The target was a t-SNARE coiled-coil homology domain-containing protein from Gossypium.

Target sequence: MSKEEFEQRWARKSLREMLSTVEKRVGKLEESMEDTKELNNVLGGSIEDLREQSRDFVTMTENYFCAKGIMDDAVKVNIASMFLTDIVLL

Starting binder sequence: SPSLKIKIIILLIPIIITLKTLYRIVKRILDSSDGDKEIDEYAERTLKRIQRAIKKAEKLLKEQ

Predicted structure:
């Protein structure tokens, strides 16, 4: 396997995982919107799960863009914003 | 009750911000793709889903 073939397979796998993670997170956000009831311990637990998933997603995203050489300030701000939004939610 | 409306608004604002941030990330994925059809189609579906979720969340916020 050439270096180019390995990098292409890794990138595709990484992108699929990032998109899958985004889809899962969107699903949880949609569920939260459907529930208009007061925040409770169960919902708070779901928020803590989102924090853990967000940290993993930030790491995976940083690794991908760093490997592609697309780690400019705009990318860093977008990733940091998601992390800060999770903190504000709690 | 007014307390419930306030709590819903406090929840909806971060949800909208997070959705918009996720939109930007997926858009970057689509823009950085090397024409991989699978990834492009997946990213485009995800963008449309996020856009619909943002519109729904903004409508709910307006209704409060």
């Amino acid at each position: 396997m050439s270096k180019e073939e390995f990098e292409q397979r890794w990138a595709r796998k990484s992108l699929r995982e990032m998109l899958s993670t985004v889809e899962k997170r969107v699903g949880k956000l949609e569920e939260s919107m459907e529930d208009t009831k007061e925040l409770n311990n169960v919902l708070g637990g779901s928020i803590e799960d989102l924090r853990e998933q967000s940290r993993d997603f930030v790491t995976m995203t940083e690794n991908y863009f760093c490997a592609k050489g697309i780690m400019d300030d705009a990318v860093k701000v977008n990733i940091a914003s998601m992390f800060l939004t999770d903190i504000v939610l709690l | 009750s007014p307390s419930l409306k306030i709590k819903i608004i406090i929840l909806l604002i971060p949800i909208i911000i997070t959705l918009k941030t996720l939109y930007r990330i997926v858009k970057r994925i689509l823009d950085s793709s090397d024409g991989d059809k699978e990834i492009d189609e997946y990213a485009e579906r995800t963008l449309k889903r996020i856009q619909r979720a943002i519109k729904k969340a903004e409508k709910l916020l307006k209704e409060q």

All structures and binding outcomes described here were predicted computationally, and none was measured.

## Design 1: E38D

The mutation E38D shortened a glutamate in the binder's second helix that formed a salt bridge with target R16. It was predicted to be tolerated, and the starting sequence remained the baseline, the best design so far. Aspartate kept the bridge, suggesting that either acidic side chain could reach the arginine.

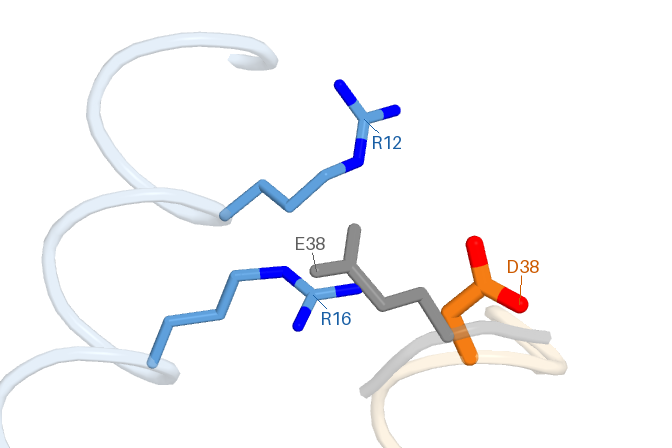
E38D beside target R12 and R16, with the old side chain in gray, the new one in orange and target residues in blue. Throughout, dashed lines are the polar contacts of just the one model drawn; the text counts only contacts that most of the models share.

## Design 2: I10T

In the first helix, I10T replaced an isoleucine that had no consistent contact with the target. The predicted effect was neutral, and the mutation was not retained. Threonine likewise found no steady partner, which probably explains the indifference to its polarity.

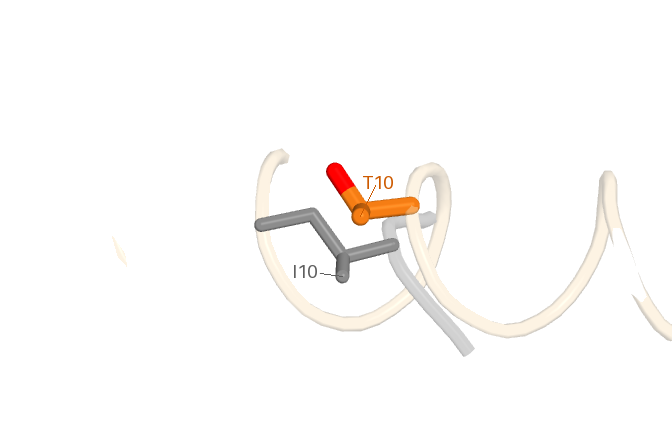
I10T, with no target residue near enough to be drawn.

## Design 3: I8H+L22Y+A53F

Before I8H+L22Y+A53F, binder I8 rested on target T36, L22 lay against target V22, R25 and M82, and A53 grazed target E30 and M33. The combination was predicted to be damaging and was discarded. No reliable binding arrangement emerged. The new rings may have crowded the interface, but their effects could not be separated.

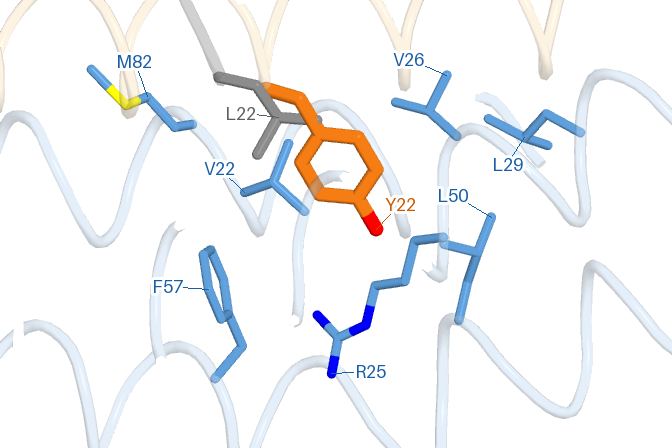
L22Y among target V22, R25, F57 and M82.

## Design 4: L12Y

L12Y enlarged a first-helix leucine that only brushed target M33. Tyrosine was tolerated in the prediction, leaving the baseline unchanged. It packed against that methionine and hydrogen-bonded to its backbone, although these added contacts brought no evident benefit.

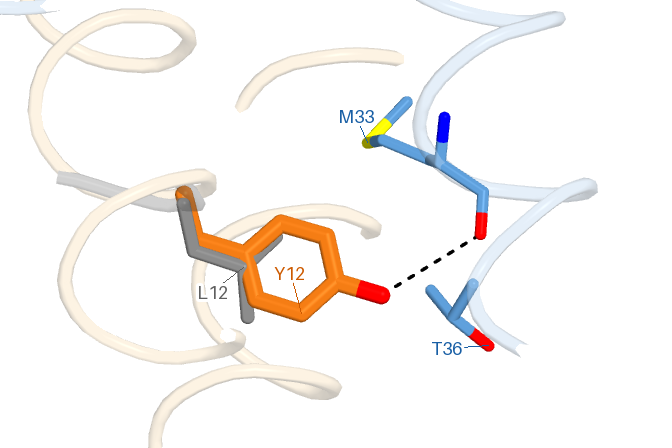
L12Y near target M33 and T36.

## Design 5: R28K

Binder R28, which touched target F65 and formed a salt bridge with target D72, was altered by R28K. The predicted outcome was essentially unchanged, so arginine stayed. Lysine lost the bridge but lay against target F65 and V75, and this nonpolar contact may have compensated.

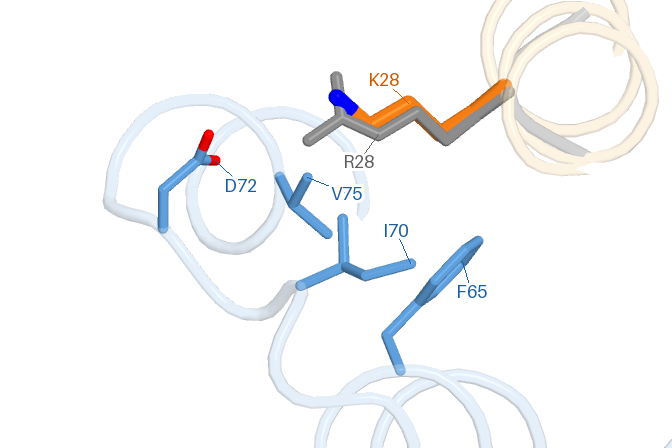
R28K with target F65, D72 and V75.

## Design 6: T18Y+I29M+A53V

T18Y+I29M+A53V involved both helices. In the first, T18 had contacted target R25 and L29, and I29 had contacted target L15, M18 and L19. In the second, A53 had scarcely reached target E30 and M33. The set was predicted to be advantageous and became the baseline.

Binder Y18 hydrogen-bonded to target R25 and packed against target L29, M82 and T85. Binder M29 met target L15, M18 and F65, while V53 settled on target V26 and E30. Elsewhere, binder D34 gained a salt bridge to target R12. Fuller coverage of the target's nonpolar surface plausibly explains the gain, though no single mutation can be credited.

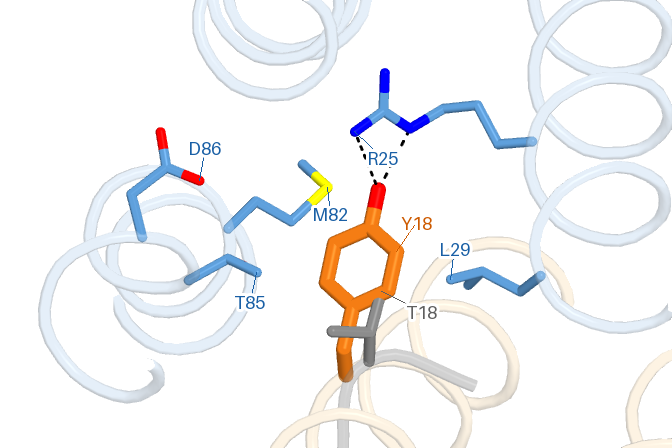
T18Y with target R25, L29, M82 and T85.

## Design 7: D36E+Y42S+V53R

D36E+Y42S+V53R changed a loop aspartate paired with target R12, a tyrosine that lay on target L19 and E23 and hydrogen-bonded to the target S20 backbone, and the valine on target V26 and E30. The prediction was severely damaging, and the baseline stood. The binder could not be placed with confidence. Lost aromatic packing and a bulky charge at position 53 were both possible causes.

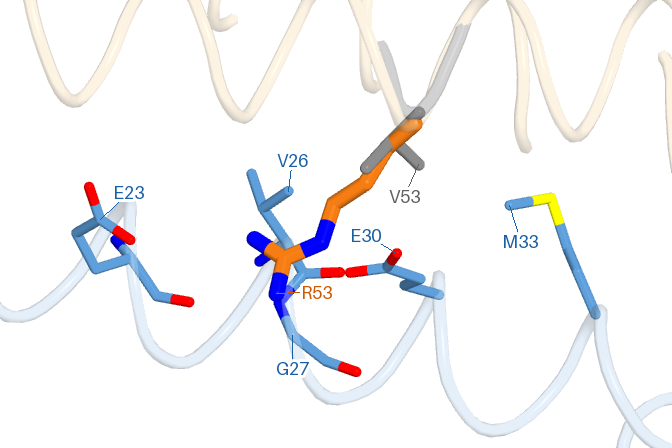
V53R overlaid on the baseline pose, near target V26, E30 and M33.

## Design 8: D36E+K56E+E63Q

Of the residues replaced in D36E+K56E+E63Q, D36 paired with target R12, K56 bridged to target E30 and E34, and E63 had no steady partner. Together the mutations were predicted to be highly damaging and were dropped. No dependable complex was obtained. K56E may have introduced repulsion from the target glutamates, although D36E, shared with the previous design, could also have contributed.

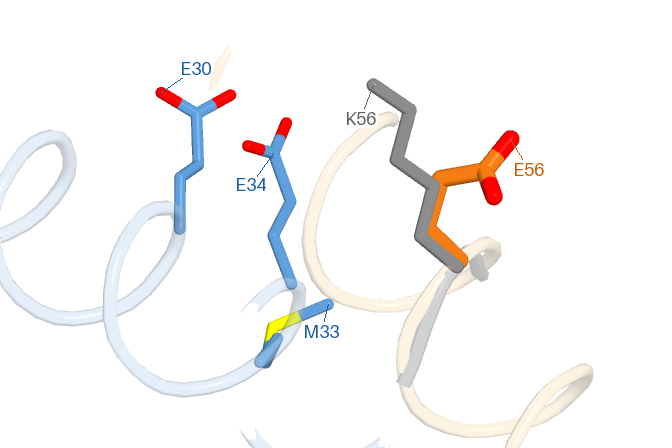
K56E facing target E30, M33 and E34.

## Design 9: Y18D+S32L+E38W

Y18D+S32L+E38W removed the tyrosine contacting target R25, L29, M82 and T85, a serine skimming target Y64, F65, K68 and I70, and the glutamate paired with target R16. This set was rejected as strongly damaging in the prediction. Its binding geometry was uncertain. Placing a charged aspartate on a largely nonpolar patch was a likely cost, but the two bulkier replacements could not be excluded.

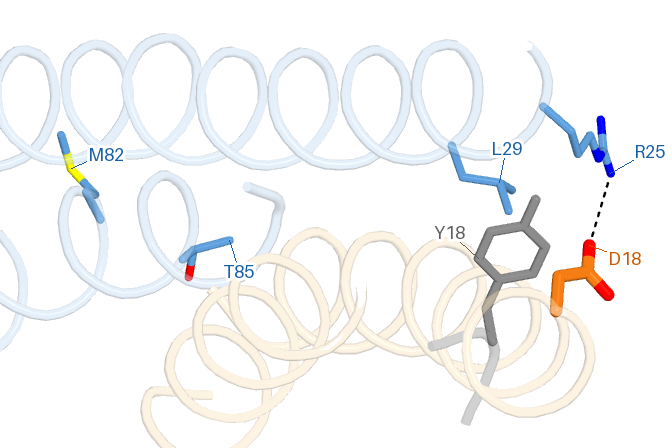
Y18D beside target R25, L29, M82 and T85.

## Design 10: K56H

K56H replaced the second-helix lysine that bridged to target E30 and E34. Histidine was predicted to be tolerated, without displacing the baseline. It gave up both bridges and leaned on target M33. The bridges therefore appeared dispensable, and any harm from K56E more likely reflected repulsion than their loss.

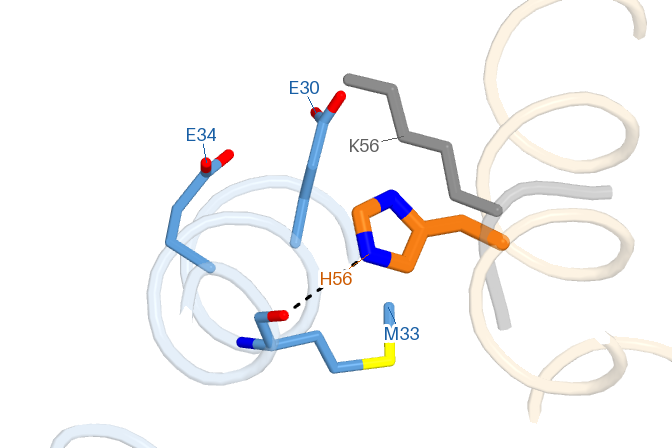
K56H with target E30, M33 and E34.

## Design 11: V53R

V53R, now made alone, replaced the valine resting on target V26 and E30. It was predicted to be very damaging, and valine was kept. No credible pose was found. Despite the nearby target glutamates, arginine was probably too large for this snug site, and it could by itself have accounted for the result of design 7.

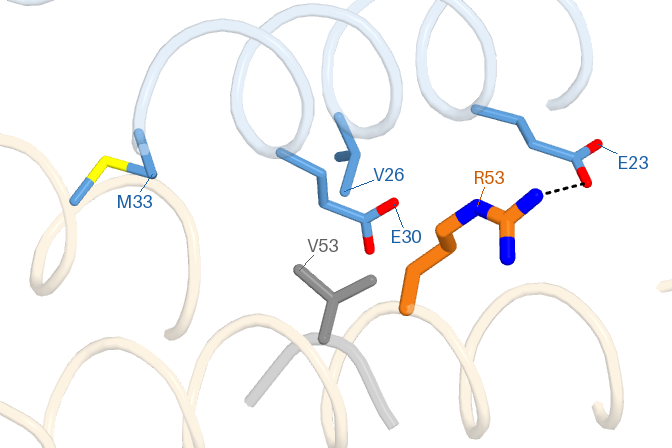
V53R among target E23, V26, E30 and M33.

## Design 12: I8Q+M29V+Y42Q

I8Q+M29V+Y42Q altered the isoleucine on target T36 and L39, the methionine on target L15, M18 and F65, and the tyrosine spanning target L19, S20 and E23. A damaging effect was predicted, and none was carried forward.

Binder Q8 retained only target T36, and V29 only target L15. Binder Q42 touched target L19 and hydrogen-bonded to the target R16 backbone, while the hydrogen bond from binder Y18 moved from target R25 to Q53. Thinner packing across the mutated sites may explain the decline.

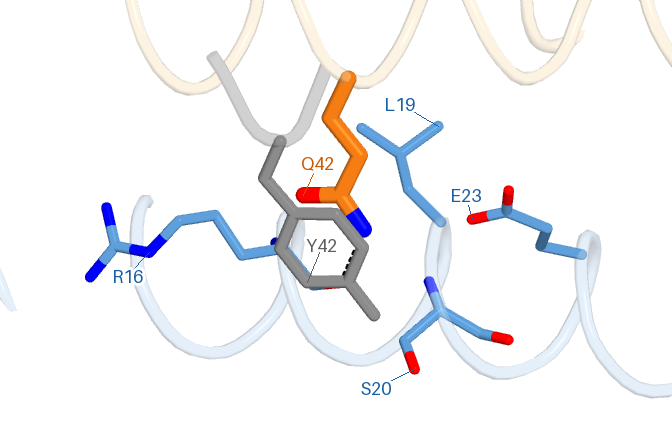
Y42Q near target R16, L19, S20 and E23.

## Design 13: I39L

I39L exchanged a second-helix isoleucine, lodged against target L15 and R16, for its isomer. The change was neutral in the prediction and was not adopted. Leucine kept both contacts and also reached target R12, consistent with a site that accepts aliphatic side chains of this size.

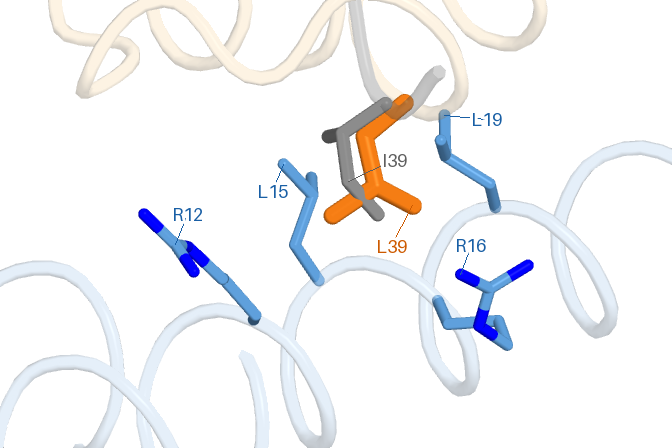
I39L with target R12, L15, R16 and L19.

## Design 14: P14I+T46G+R49N

Before P14I+T46G+R49N, binder P14 touched target V88 and L89. Binder T46 lay on target L19, V22 and E23, hydrogen-bonding to the last, and R49 touched target V26 and bridged to target E23 and E30. The trio was predicted to be tolerated, and the baseline was retained.

Binder I14 preserved the proline's contacts, whereas G46 had no steady partner and N49 only grazed target V26. Binder Y42 gained a hydrogen bond to target E23. Either the lost interactions mattered little or other changes offset them.

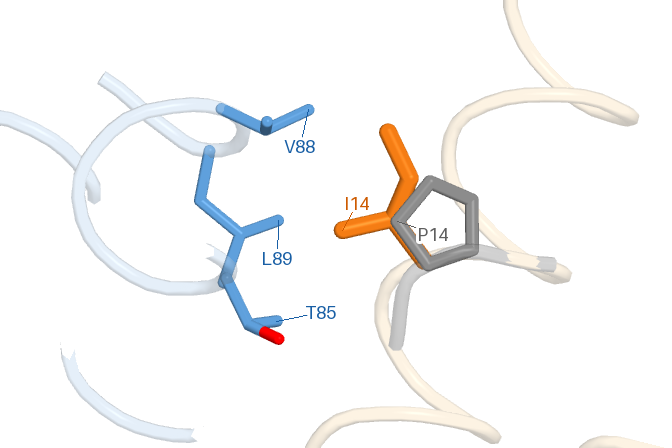
P14I near target T85, V88 and L89.

## Design 15: I39W

I39W put tryptophan in place of the isoleucine contacting target L15 and R16. The predicted effect was severely damaging, so isoleucine remained. The complex could not be modelled reliably. Since leucine had been accepted here, the much larger indole probably did not fit against the target helix.

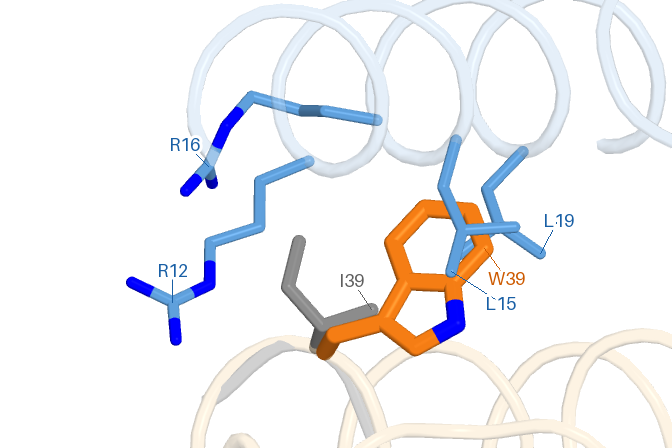
I39W overlaid on the baseline pose, beside target R12, L15, R16 and L19.

## Design 16: I8N

Early in the first helix, I8N replaced the isoleucine that rested on target T36 and L39. It was predicted to be strongly advantageous and was carried into the new baseline.

Asparagine packed against target L39 and N40 and hydrogen-bonded to the N40 backbone. Binder L11 and I15 now reached target I47, and binder L12 moved from target M33 to L43. The short amide may have anchored the helix where its nonpolar neighbours packed better. Histidine and glutamine had been tried here only alongside other mutations, so their own effects remained unknown.

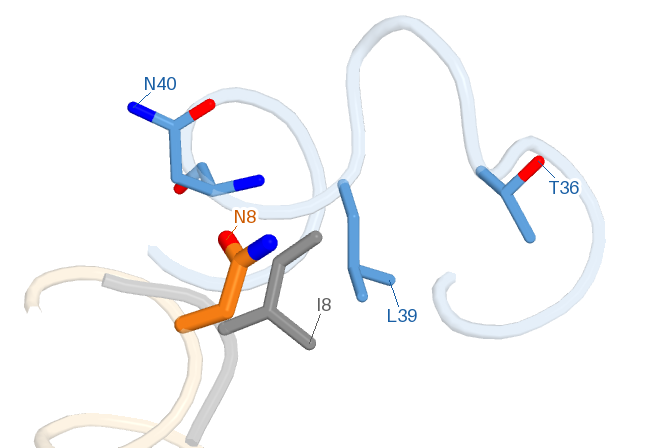
I8N with target T36, L39 and N40.

## Design 17: K7S+T46W+R49N

K7S+T46W+R49N changed a lysine just touching target N40, the threonine on target L19, V22 and E23, and the arginine engaging target E23, V26 and E30. Predicted to be highly damaging, the set was discarded. It yielded no trustworthy pose. Because R49N had been tolerated alongside glycine at position 46, the bulk of tryptophan was the likeliest cause, although it was not tested alone.

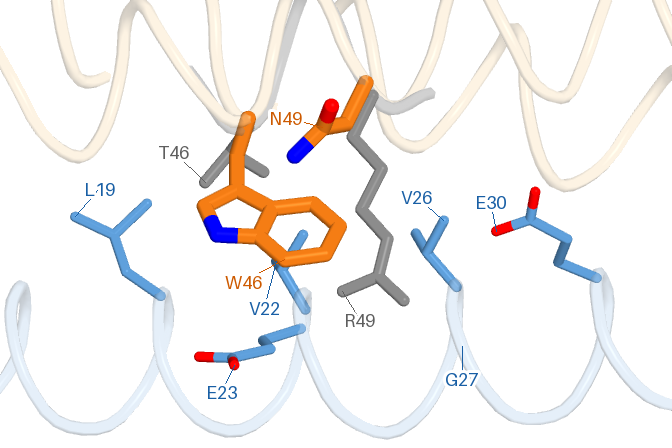
T46W and R49N near target L19, V22, E23, V26 and E30.

## Design 18: R24Q

R24Q removed the charge from a first-helix residue lying against target N78. The prediction showed no appreciable change, and the baseline held. Glutamine made only glancing contact with that asparagine, suggesting that the original interaction contributed little.

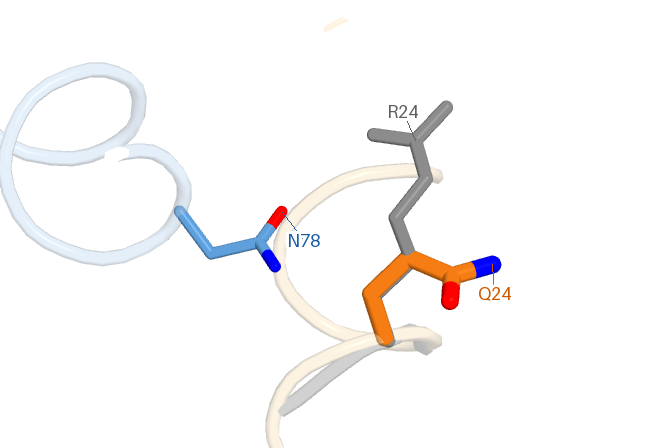
R24Q beside target N78.

## Design 19: D34G

In the binder's loop, D34G removed an aspartate that formed a salt bridge with target R12. The mutation was predicted to be tolerated but was not kept. Glycine made no lasting target contact, so the bridge seemed expendable, perhaps offset by a new hydrogen bond between binder S32 and target Y64.

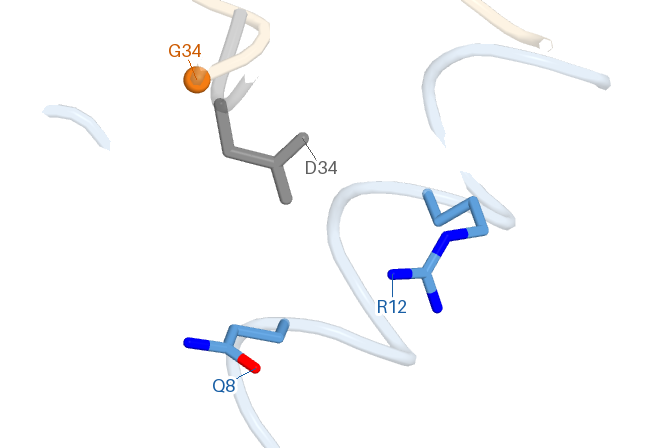
D34G near target Q8 and R12.

## The final design and the target's preferences

The best overall was design 16, which carried I8N+T18Y+I29M+A53V. It had a confidently modelled interface and was predicted to be far better than the starting binder.

Final binder sequence: SPSLKIKNIILLIPIIIYLKTLYRIVKRMLDSSDGDKEIDEYAERTLKRIQRVIKKAEKLLKEQ

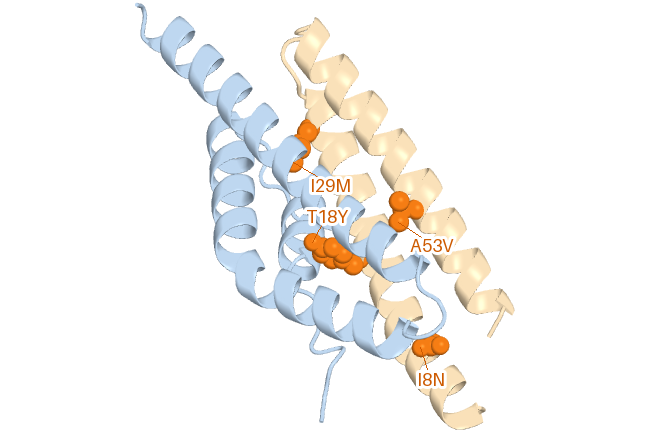
The whole final complex, with the target in pale blue, the binder in pale orange and side chains that differ from the start as orange spheres.

The predictions favored a binder whose two helices covered the target's long nonpolar face. Binder L11, L12, I15, L19, L22, I25, V26 and I50 supplied much of this packing, and Y42 lay across target L19 and E23. The clearest single preference was for asparagine at binder position 8, hydrogen-bonded to the target N40 backbone. Tyrosine at 18, methionine at 29 and valine at 53 were favored as a group, while position 39 suited isoleucine or leucine.

Salt bridges from binder positions 28, 34, 49 and 56 could each be lost in at least one design without predicted cost. By contrast, the predictions clearly disfavored tryptophan at 39 and arginine at 53. Less certainly, because the evidence came from combined mutations, they also argued against a bulky residue at 46, acidic residues at 18 and 56, and small or flexible polar replacements for the binder's Y42.